Engineer: A phenylalanine near the C-terminus stands out at this site, a large aromatic ring on a helix beside a lysine and a valine. It belongs to our target, a venom protein 29-like sequence from Centruroides.

The target is: MKHFLTFSLIITHFCTAYAFQLDEAKAAYCTLPDDFQTRILECSISRSPEIMDELSDIYDQCVNEYYHYPEKSEAIITYTCDSDIFNDKNVNKCIQEYRKDLPEIDDDEWEKAINALKYCFVNA

The starting design, an 85-residue helical minibinder, is: DKLRERIAEASEDYFEKVDKVEEELDELAEELLEAAGGDEEALEEAEEYYEEVKNRKFGKLSREHKRRIERIVRENAEEEAAEAQ

A model of the two together, with the target as the first chain:
């Protein structure tokens, strides 16, 4: 039953494409040197819909509740690329609590954010 | 900035390959769904095969890109060290 739903989503090209792009973008991002990670992240947020900047503030705040990263970019990069922090139950609970106040990110906003990220990988 | 240009070129190549693999996987999914003909057991087998192909193709791309980025960074550091002497 679960695998039928997954296969159906693969046929819905648009949603499947974003899922693949996000996983592959993360892998590529975490391989880059620190200064490039920072430039790409800042470029991406500035070119993304406003809700992505608001979300980034929540990630920064929640990571810094438990860890100490003076720069917003450092907090977000560590959450993205360090599996211990990415899987930290306290950090993720904090994020989920604050995220309840934000609207859902629609498909258009996701598309714009992914395109911004890919642009910034090349141009930042 | 030579390092930035090298990373940008590698990143562009990487995302072009990702797009190409996505097209191949879309075609594979269509073929597998058509061949399964609505049979539940055949759909399960098709999904397992699809996931195997997806993981193999993207895994290969990710490893190749990681090695390419590591090489670019290493060569740049060697060039900077040589210029400092």
């Amino acid at each position: 039953m679960k695998h039928f739903l997954t296969f159906s989503l693969i046929i819905t090209h648009f949603c499947t494409a974003y899922a693949f792009q996000l996983d592959e973008a993360k892998a590529a991002y975490c391989t880059l040197p620190d200064d490039f990670q920072t430039r790409i992240l800042e470029c991406s947020i500035s070119r993304s819909p406003e809700i992505m900047d608001e979300l980034s503030d929540i990630y920064d705040q929640c990571v810094n509740e438990y860890y100490h990263y003076p720069e917003k970019s450092e907090a977000i990069i560590t959450y993205t690329c360090d599996s211990d922090i990415f899987n930290d139950k306290n950090v993720n609970k904090c994020i989920q609590e604050y995220r309840k106040d934000l609207p859902e990110i629609d498909d258009d906003e996701w598309e714009k954010a992914i395109n911004a990220l890919k642009y910034c990988f090349v141009n930042a | 900035d030579k390092l930035r240009e090298r990373i940008a070129e590698a990143s562009e190549d990487y995302f072009e390959k990702v797009d190409k693999v996505e097209e191949e996987l879309d075609e594979l999914a269509e073929e597998l769904l058509e061949a399964a003909g609505g049979d539940e057991e055949a759909l399960e087998e098709a999904e397992e095969y699809y996931e195997e192909v997806k993981n193999r193709k993207f895994g290969k791309l990710s490893r190749e890109h990681k090695r390419r980025i590591e090489r670019i960074v290493r060569e740049n550091a060697e060039e900077e060290a040589a210029e400092a002497q």

Analyst: All structures and binding effects here are computed, not measured. Each step makes substitutions in the binder and is compared with the running best.

Engineer: What does E51G do?

Analyst: Predicted binding is unchanged. E51, on the binder's second helix, only grazes target I10, and glycine makes no lasting contact, so there seems to be little to lose. The starting design remains the running best.

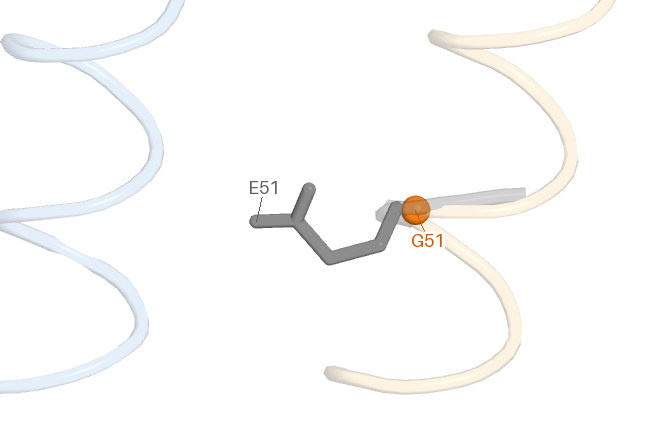
E51G, with the old binder laid onto the new pose, the old side chain gray and the new residue orange; no target residue is near enough to appear in blue. In every panel, a dashed line is a polar contact in that particular model; the text goes by what most predictions agree on, which may be fewer bonds.

Engineer: And R4Q+S62I?

Analyst: That pair is expected to help. On the first helix, Q4 keeps arginine's contact with target F36 and adds a hydrogen bond to the backbone of target V122. On the second, serine only brushes target E24 and A27, whereas I62 rests against A27, a nonpolar partner that suits it. The binder also repositions. Either substitution could be responsible, and both enter the running best.

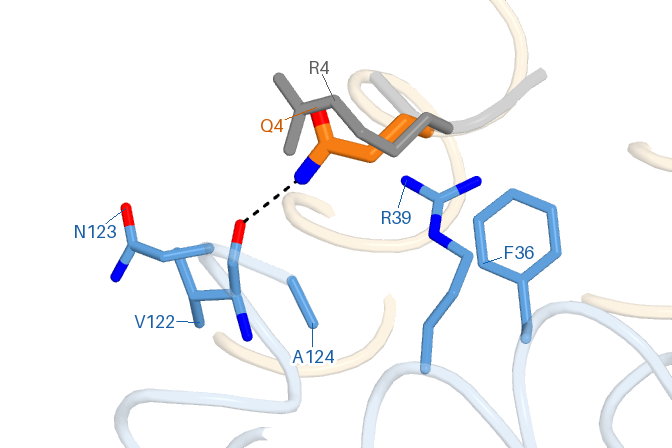
R4Q with target F36, R39, V122, N123 and A124.

Engineer: How does H65Y fare?

Analyst: It is predicted to bind more tightly. Both rings lie against target A28 from the second helix, but the larger tyrosine may cover that small nonpolar side chain better. Binder I62 now reaches A28 too, although binder I7 loses target L32. Y65 is carried forward.

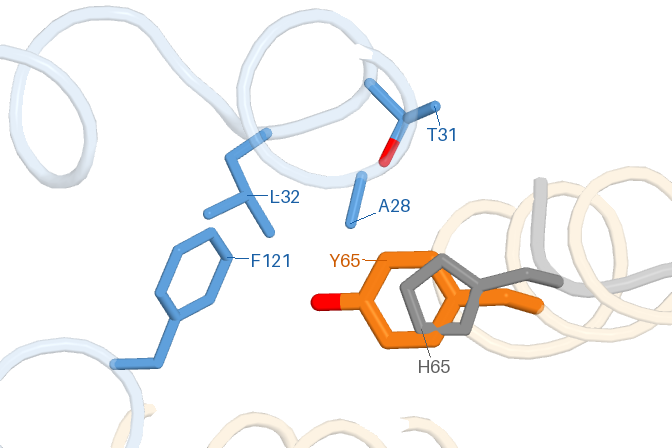
H65Y with target A28, T31, L32 and F121.

Engineer: What about F15E+E51V?

Analyst: It is far inferior by the score. F15, on the first helix, normally nestles among target A25, K118 and F121, while E51 only skims target H13. The variant cannot be placed reliably on the target, so its contacts are unknown. A charge replacing the ring in largely nonpolar surroundings is the likelier cause, though the valine is not ruled out. Neither is kept.

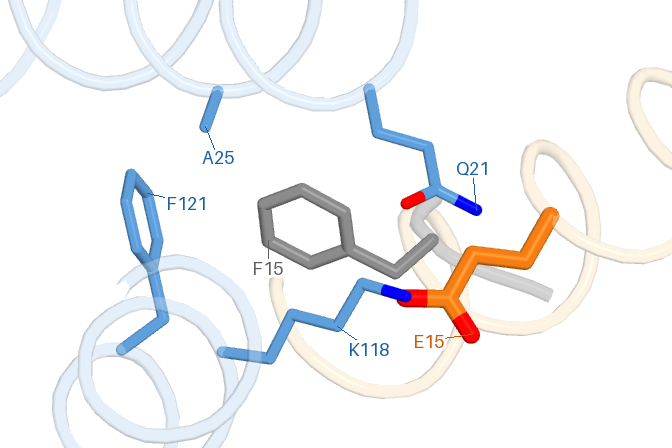
F15E with target Q21, A25, K118 and F121.

Engineer: What comes of A8G+V73L?

Analyst: Predicted binding is improved. On the first helix, glycine gives up alanine's packing against target V122, but binder E12 now meets V122 and binder Q4 reaches target A124. On the second, leucine keeps valine's contact with target P33, while binder Y50 loses target F20. Glycine may let the target's C-terminus settle closer, or leucine may fit the proline better. Both join the running best.

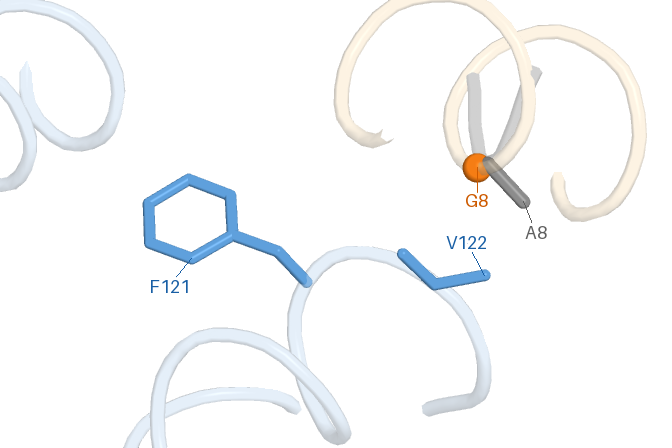
A8G with target F121 and V122.

Engineer: How about F15Y+E22S?

Analyst: This step is expected to hurt badly. Y15 still meets target K118 and F121 but loses A25. Farther along the first helix, the short serine drops E22's hydrogen bond to target Q21. Binder D19 loses its bond to Q21 too, and binder Y14 and V18 stop packing against target E24. Perhaps the added hydroxyl unsettles this stretch, but serine could contribute. The pair is discarded.

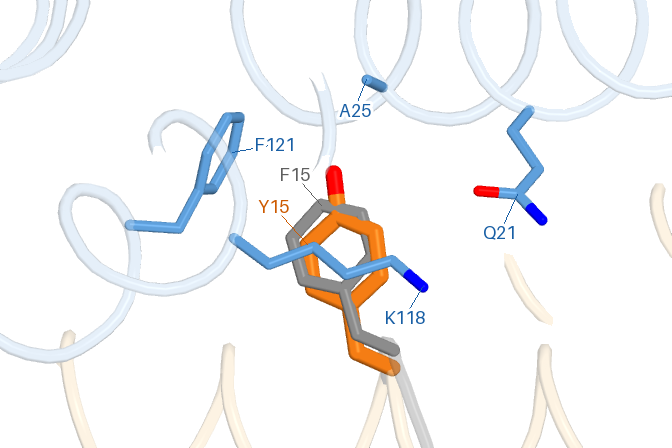
F15Y with target Q21, A25, K118 and F121.

Engineer: What happens with Y14N+D19E?

Analyst: It is predicted to bind much more weakly. Binder Y14 lays its ring against target E24 and A28 and hydrogen-bonds to both the side chain and backbone of E24. Asparagine retains only the side-chain bond. E19 preserves the salt bridge to target K118 but loses the bond to Q21. The binder moves, and its F15 leaves target A25. Keeping some polar links apparently cannot make up for the lost fit, so the running best stands.

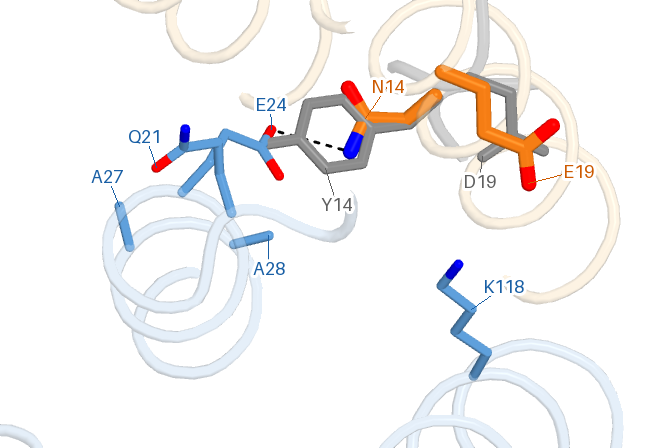
Y14N+D19E with target Q21, E24, A27, A28 and K118.

Engineer: And S11W+F58N?

Analyst: Expect a large drop in affinity. S11, on the first helix, touches target F121, and tryptophan extends to A28, L32 and V122 as well. On the second helix, F58 covers target F20 and E24, while asparagine keeps only F20. The binder sits differently, and its Y14 loses its hold on target E24. The bulky tryptophan may wedge the helix out of place, despite its added contacts. Neither substitution is retained.

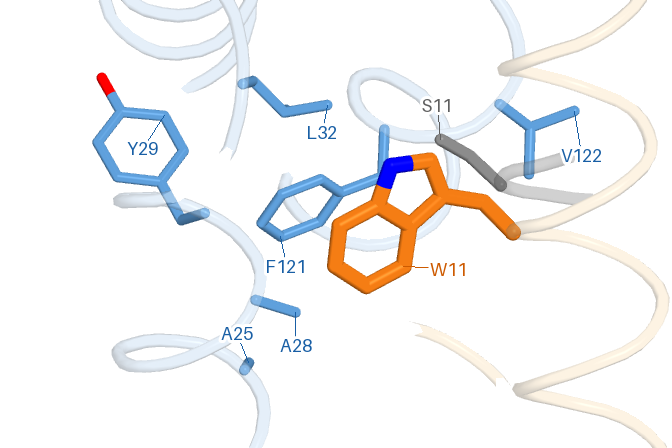
S11W with target A25, A28, Y29, L32, F121 and V122.

Engineer: What does F15A do alone?

Analyst: Predicted binding is sharply reduced. Alanine reaches none of the ring's partners, target A25, K118 and F121. Binder Q4 gains backbone hydrogen bonds to target N123 and A124, and binder A29 meets target H13, without making up the loss. This single substitution points to the ring as an anchor, and F15 stays.

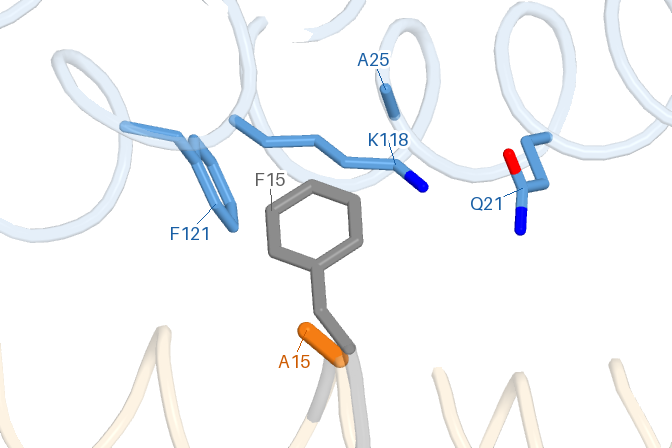
F15A with target Q21, A25, K118 and F121.

Engineer: And E22D?

Analyst: It is about level by the score. The shorter aspartate loses the hydrogen bond to target Q21 and merely grazes F20. Binder Y65 and I69 pick up target T31, while binder I62 loses target A28. The bond from position 22 looks dispensable, which casts more suspicion on the tyrosine in F15Y+E22S. The running best is unchanged.

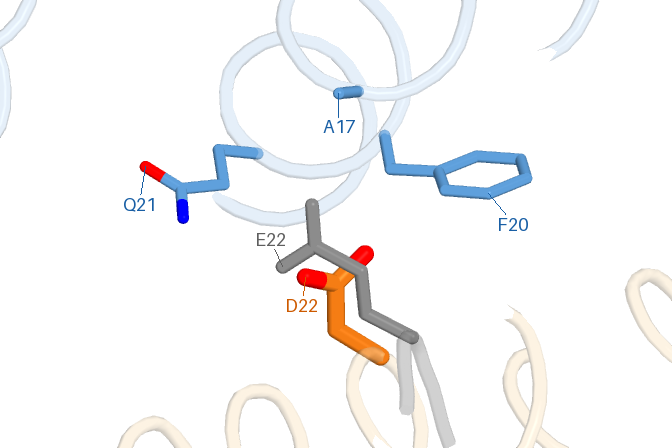
E22D with target A17, F20 and Q21.

Engineer: How does V18L+E22R turn out?

Analyst: It is expected to reduce affinity. On the first helix, leucine lies against target E24 as valine does, but R22 only brushes target Q21. Binder D19 also loses its bond to Q21, and binder L33 leaves target I10. Larger side chains a turn apart may crowd this region, though the charge reversal could also matter. Both are dropped.

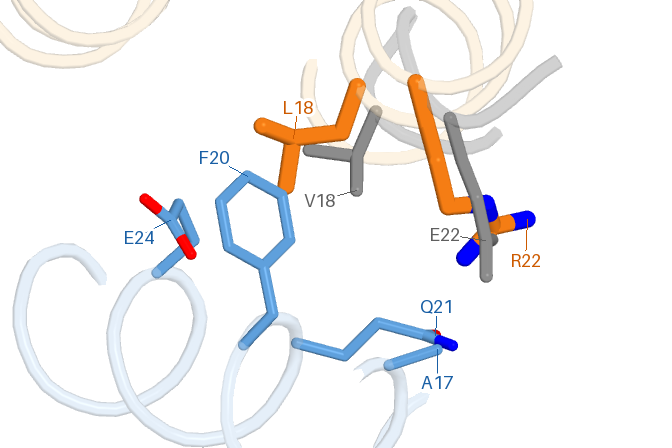
V18L+E22R with target A17, F20, Q21 and E24.

Engineer: What about L3M+F15Y?

Analyst: That design is far inferior by the score. Near the binder's N-terminus, methionine keeps leucine's contact with target F36. Y15 again loses target A25, and binder D19 its bond to target Q21. Binder Q4 moves its backbone bond from target V122 to A124. The repeated losses suggest that tyrosine is the problem, although it is not isolated. The pair is not kept.

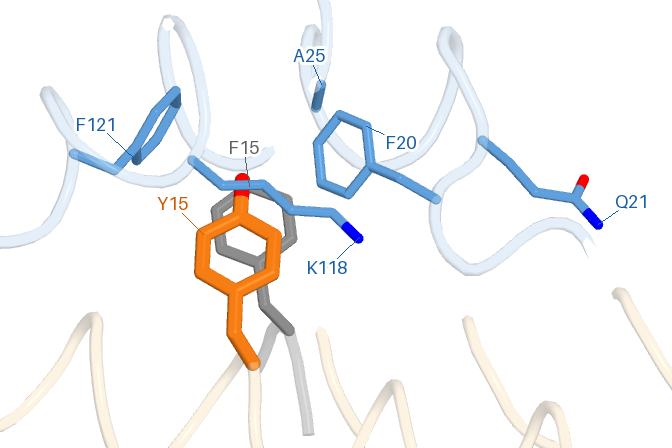
F15Y with target F20, Q21, A25, K118 and F121.

Engineer: What is the result of S11A+E51L?

Analyst: Predicted binding is reduced. Alanine touches target F121 just as serine does, and position 51 has no stable partner before or after. Binder Y50 even gains target F20, and binder Y65 and I69 gain target T31. The contacts do not explain the decline. The running best holds.

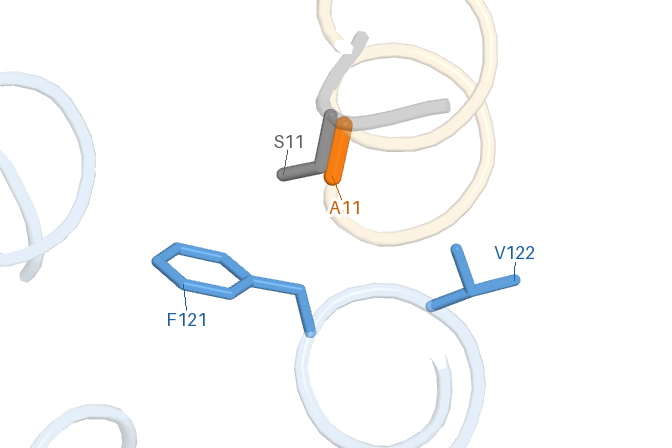
S11A with target F121 and V122.

Engineer: And E22D+L73I?

Analyst: It is expected neither to help nor to hurt. D22 again gives up the bond to target Q21, only skimming H13, A17 and F20. Isoleucine preserves leucine's contact with target P33, which seems to accept either aliphatic shape. Nothing is carried forward.

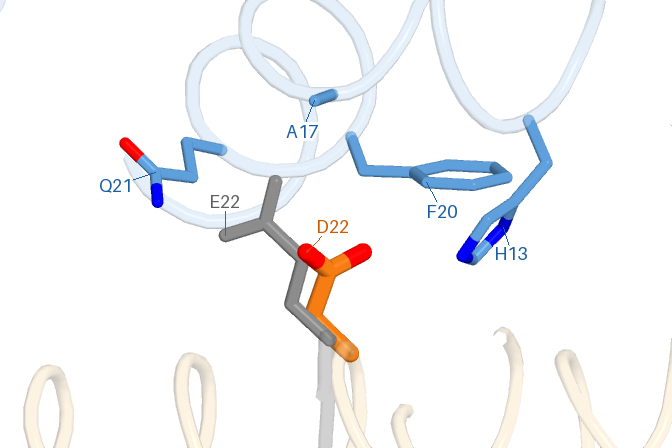
E22D with target H13, A17, F20 and Q21.

Engineer: How does G8E+A29K do?

Analyst: It is predicted to bind far more weakly. Both positions, on the first helix, go from slight contact to real contact: E8 presses against target V122, and K29 lies against target F14 and hydrogen-bonds to its backbone. However, binder Q4 loses its bond to target V122 and its contact with A124. Glutamate may push the target's C-terminus away, or lysine may disturb the region around target F14. Neither is adopted.

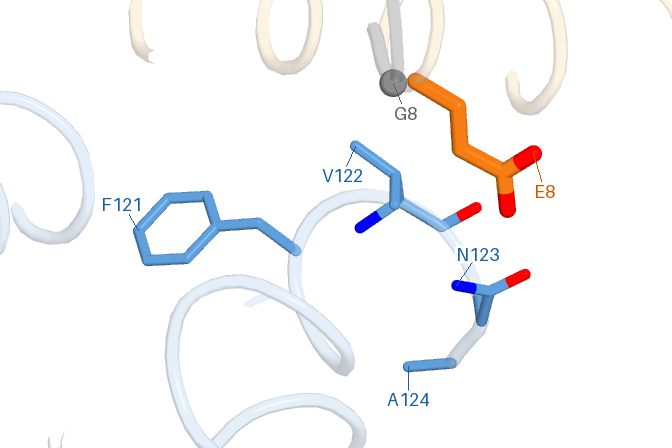
G8E with target F121, V122, N123 and A124.

Engineer: What about E22Q+F58A?

Analyst: This step is expected to enhance affinity. Neutral Q22 exchanges the bond to target Q21 for packing against A17 and F20. A58 hardly reaches target F20 and E24, which the phenylalanine covered, but binder V18 and V21 now meet F20. Removing the ring may let the first helix close around that aromatic side chain, and removing the charge may suit its nonpolar surface. The credit cannot be divided, and both enter the running best.

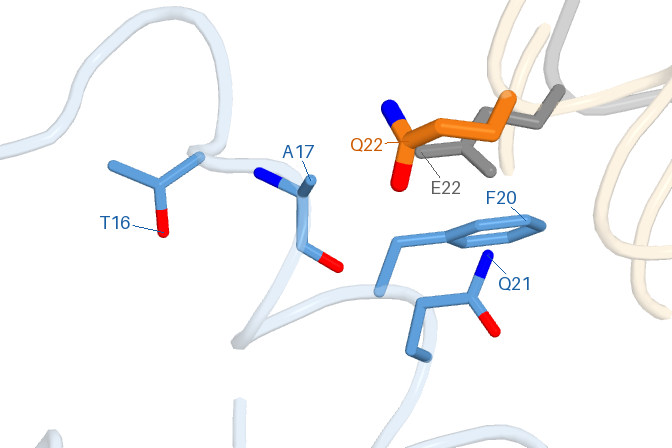
E22Q with target T16, A17, F20 and Q21.

Engineer: And L33R+A58G?

Analyst: Predicted binding is essentially the same. On the first helix, arginine loses leucine's contact with target F14. G58, like alanine, stays at the fringe of target F20 and E24. Binder V18 gains target Q21, while binder D19 loses Q21 and binder Q22 loses target A17. Neither substituted side chain appears essential, and the running best stays.

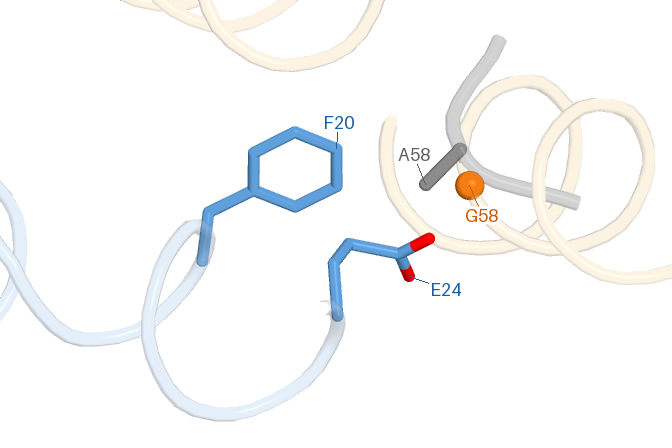
A58G with target F20 and E24.

Engineer: What does E47T do?

Analyst: The score shows no real difference. On the second helix, glutamate lies against target H13, whereas threonine meets target I10. One peripheral contact seems to replace another, and E47 is retained.

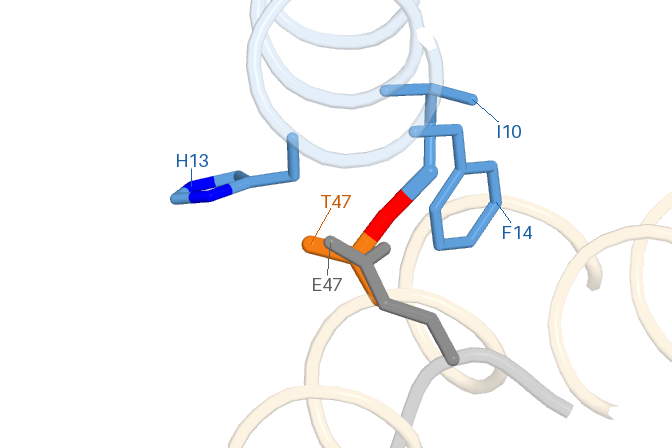
E47T with target I10, H13 and F14.

Engineer: How does F15Y+K66R fare?

Analyst: It is expected to hurt. Y15 keeps target A25, K118 and F121 this time, and on the second helix R66 touches target T31 as lysine does. Binder Q22 loses target A17. Losing A25 therefore cannot be the whole explanation for the tyrosine variants. Burying a hydroxyl may carry a cost even when the ring fits, though arginine could contribute here. The pair is set aside.

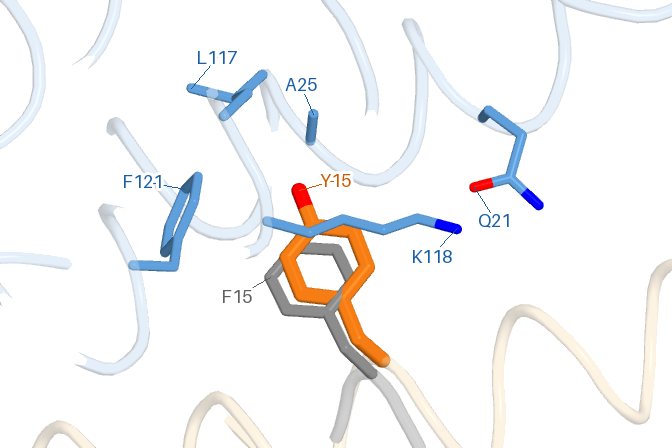
F15Y with target Q21, A25, L117, K118 and F121.

Engineer: Which design is best overall?

Analyst: The one carrying R4Q+A8G+E22Q+F58A+S62I+H65Y+V73L. It is far superior to the start by the score, and its interface is modelled with confidence.

Its sequence is: DKLQERIGEASEDYFEKVDKVQEELDELAEELLEAAGGDEEALEEAEEYYEEVKNRKAGKLIREYKRRIERILRENAEEEAAEAQ

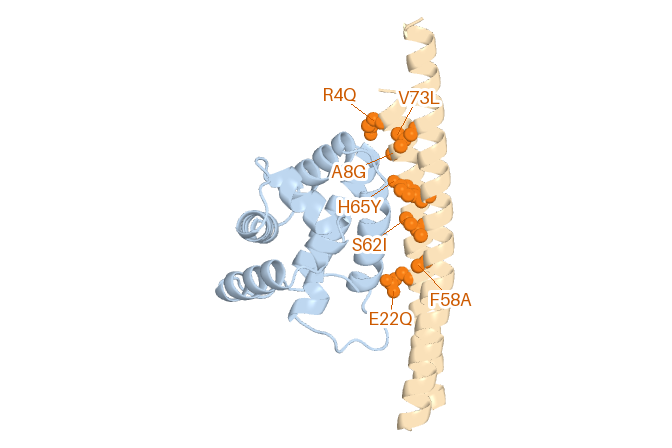
The final complex, with the target pale blue, the binder pale orange and side chains that differ from the start as orange spheres.

Engineer: So what does this target want from a binder?

Analyst: The predictions favor a phenylalanine at binder position 15, set among target A25, K118 and F121. Around it, they favor keeping binder Y14 against target E24 and A28, and binder D19 linked to target Q21 and K118. Toward the binder's N-terminus, the preferred arrangement has glycine at 8, serine at 11, and Q4 bonding to the backbone of target V122. Target F20 is best served by binder V18, V21 and a neutral Q22, with a small residue at 58. On the second helix, the predictions favor binder I62 and Y65 over target A27 and A28, and leucine or isoleucine at 73 against target P33. Of the adopted substitutions, only H65Y shows its benefit alone.

Binder positions 33, 47 and 51 tolerate at least some change. The predictions argue against removing the ring at 15 and, less directly since these substitutions come in pairs, against adding a hydroxyl there, shrinking Y14, or putting bulk at 8 or 11. Added contacts seem to help only when the central ones stay in place.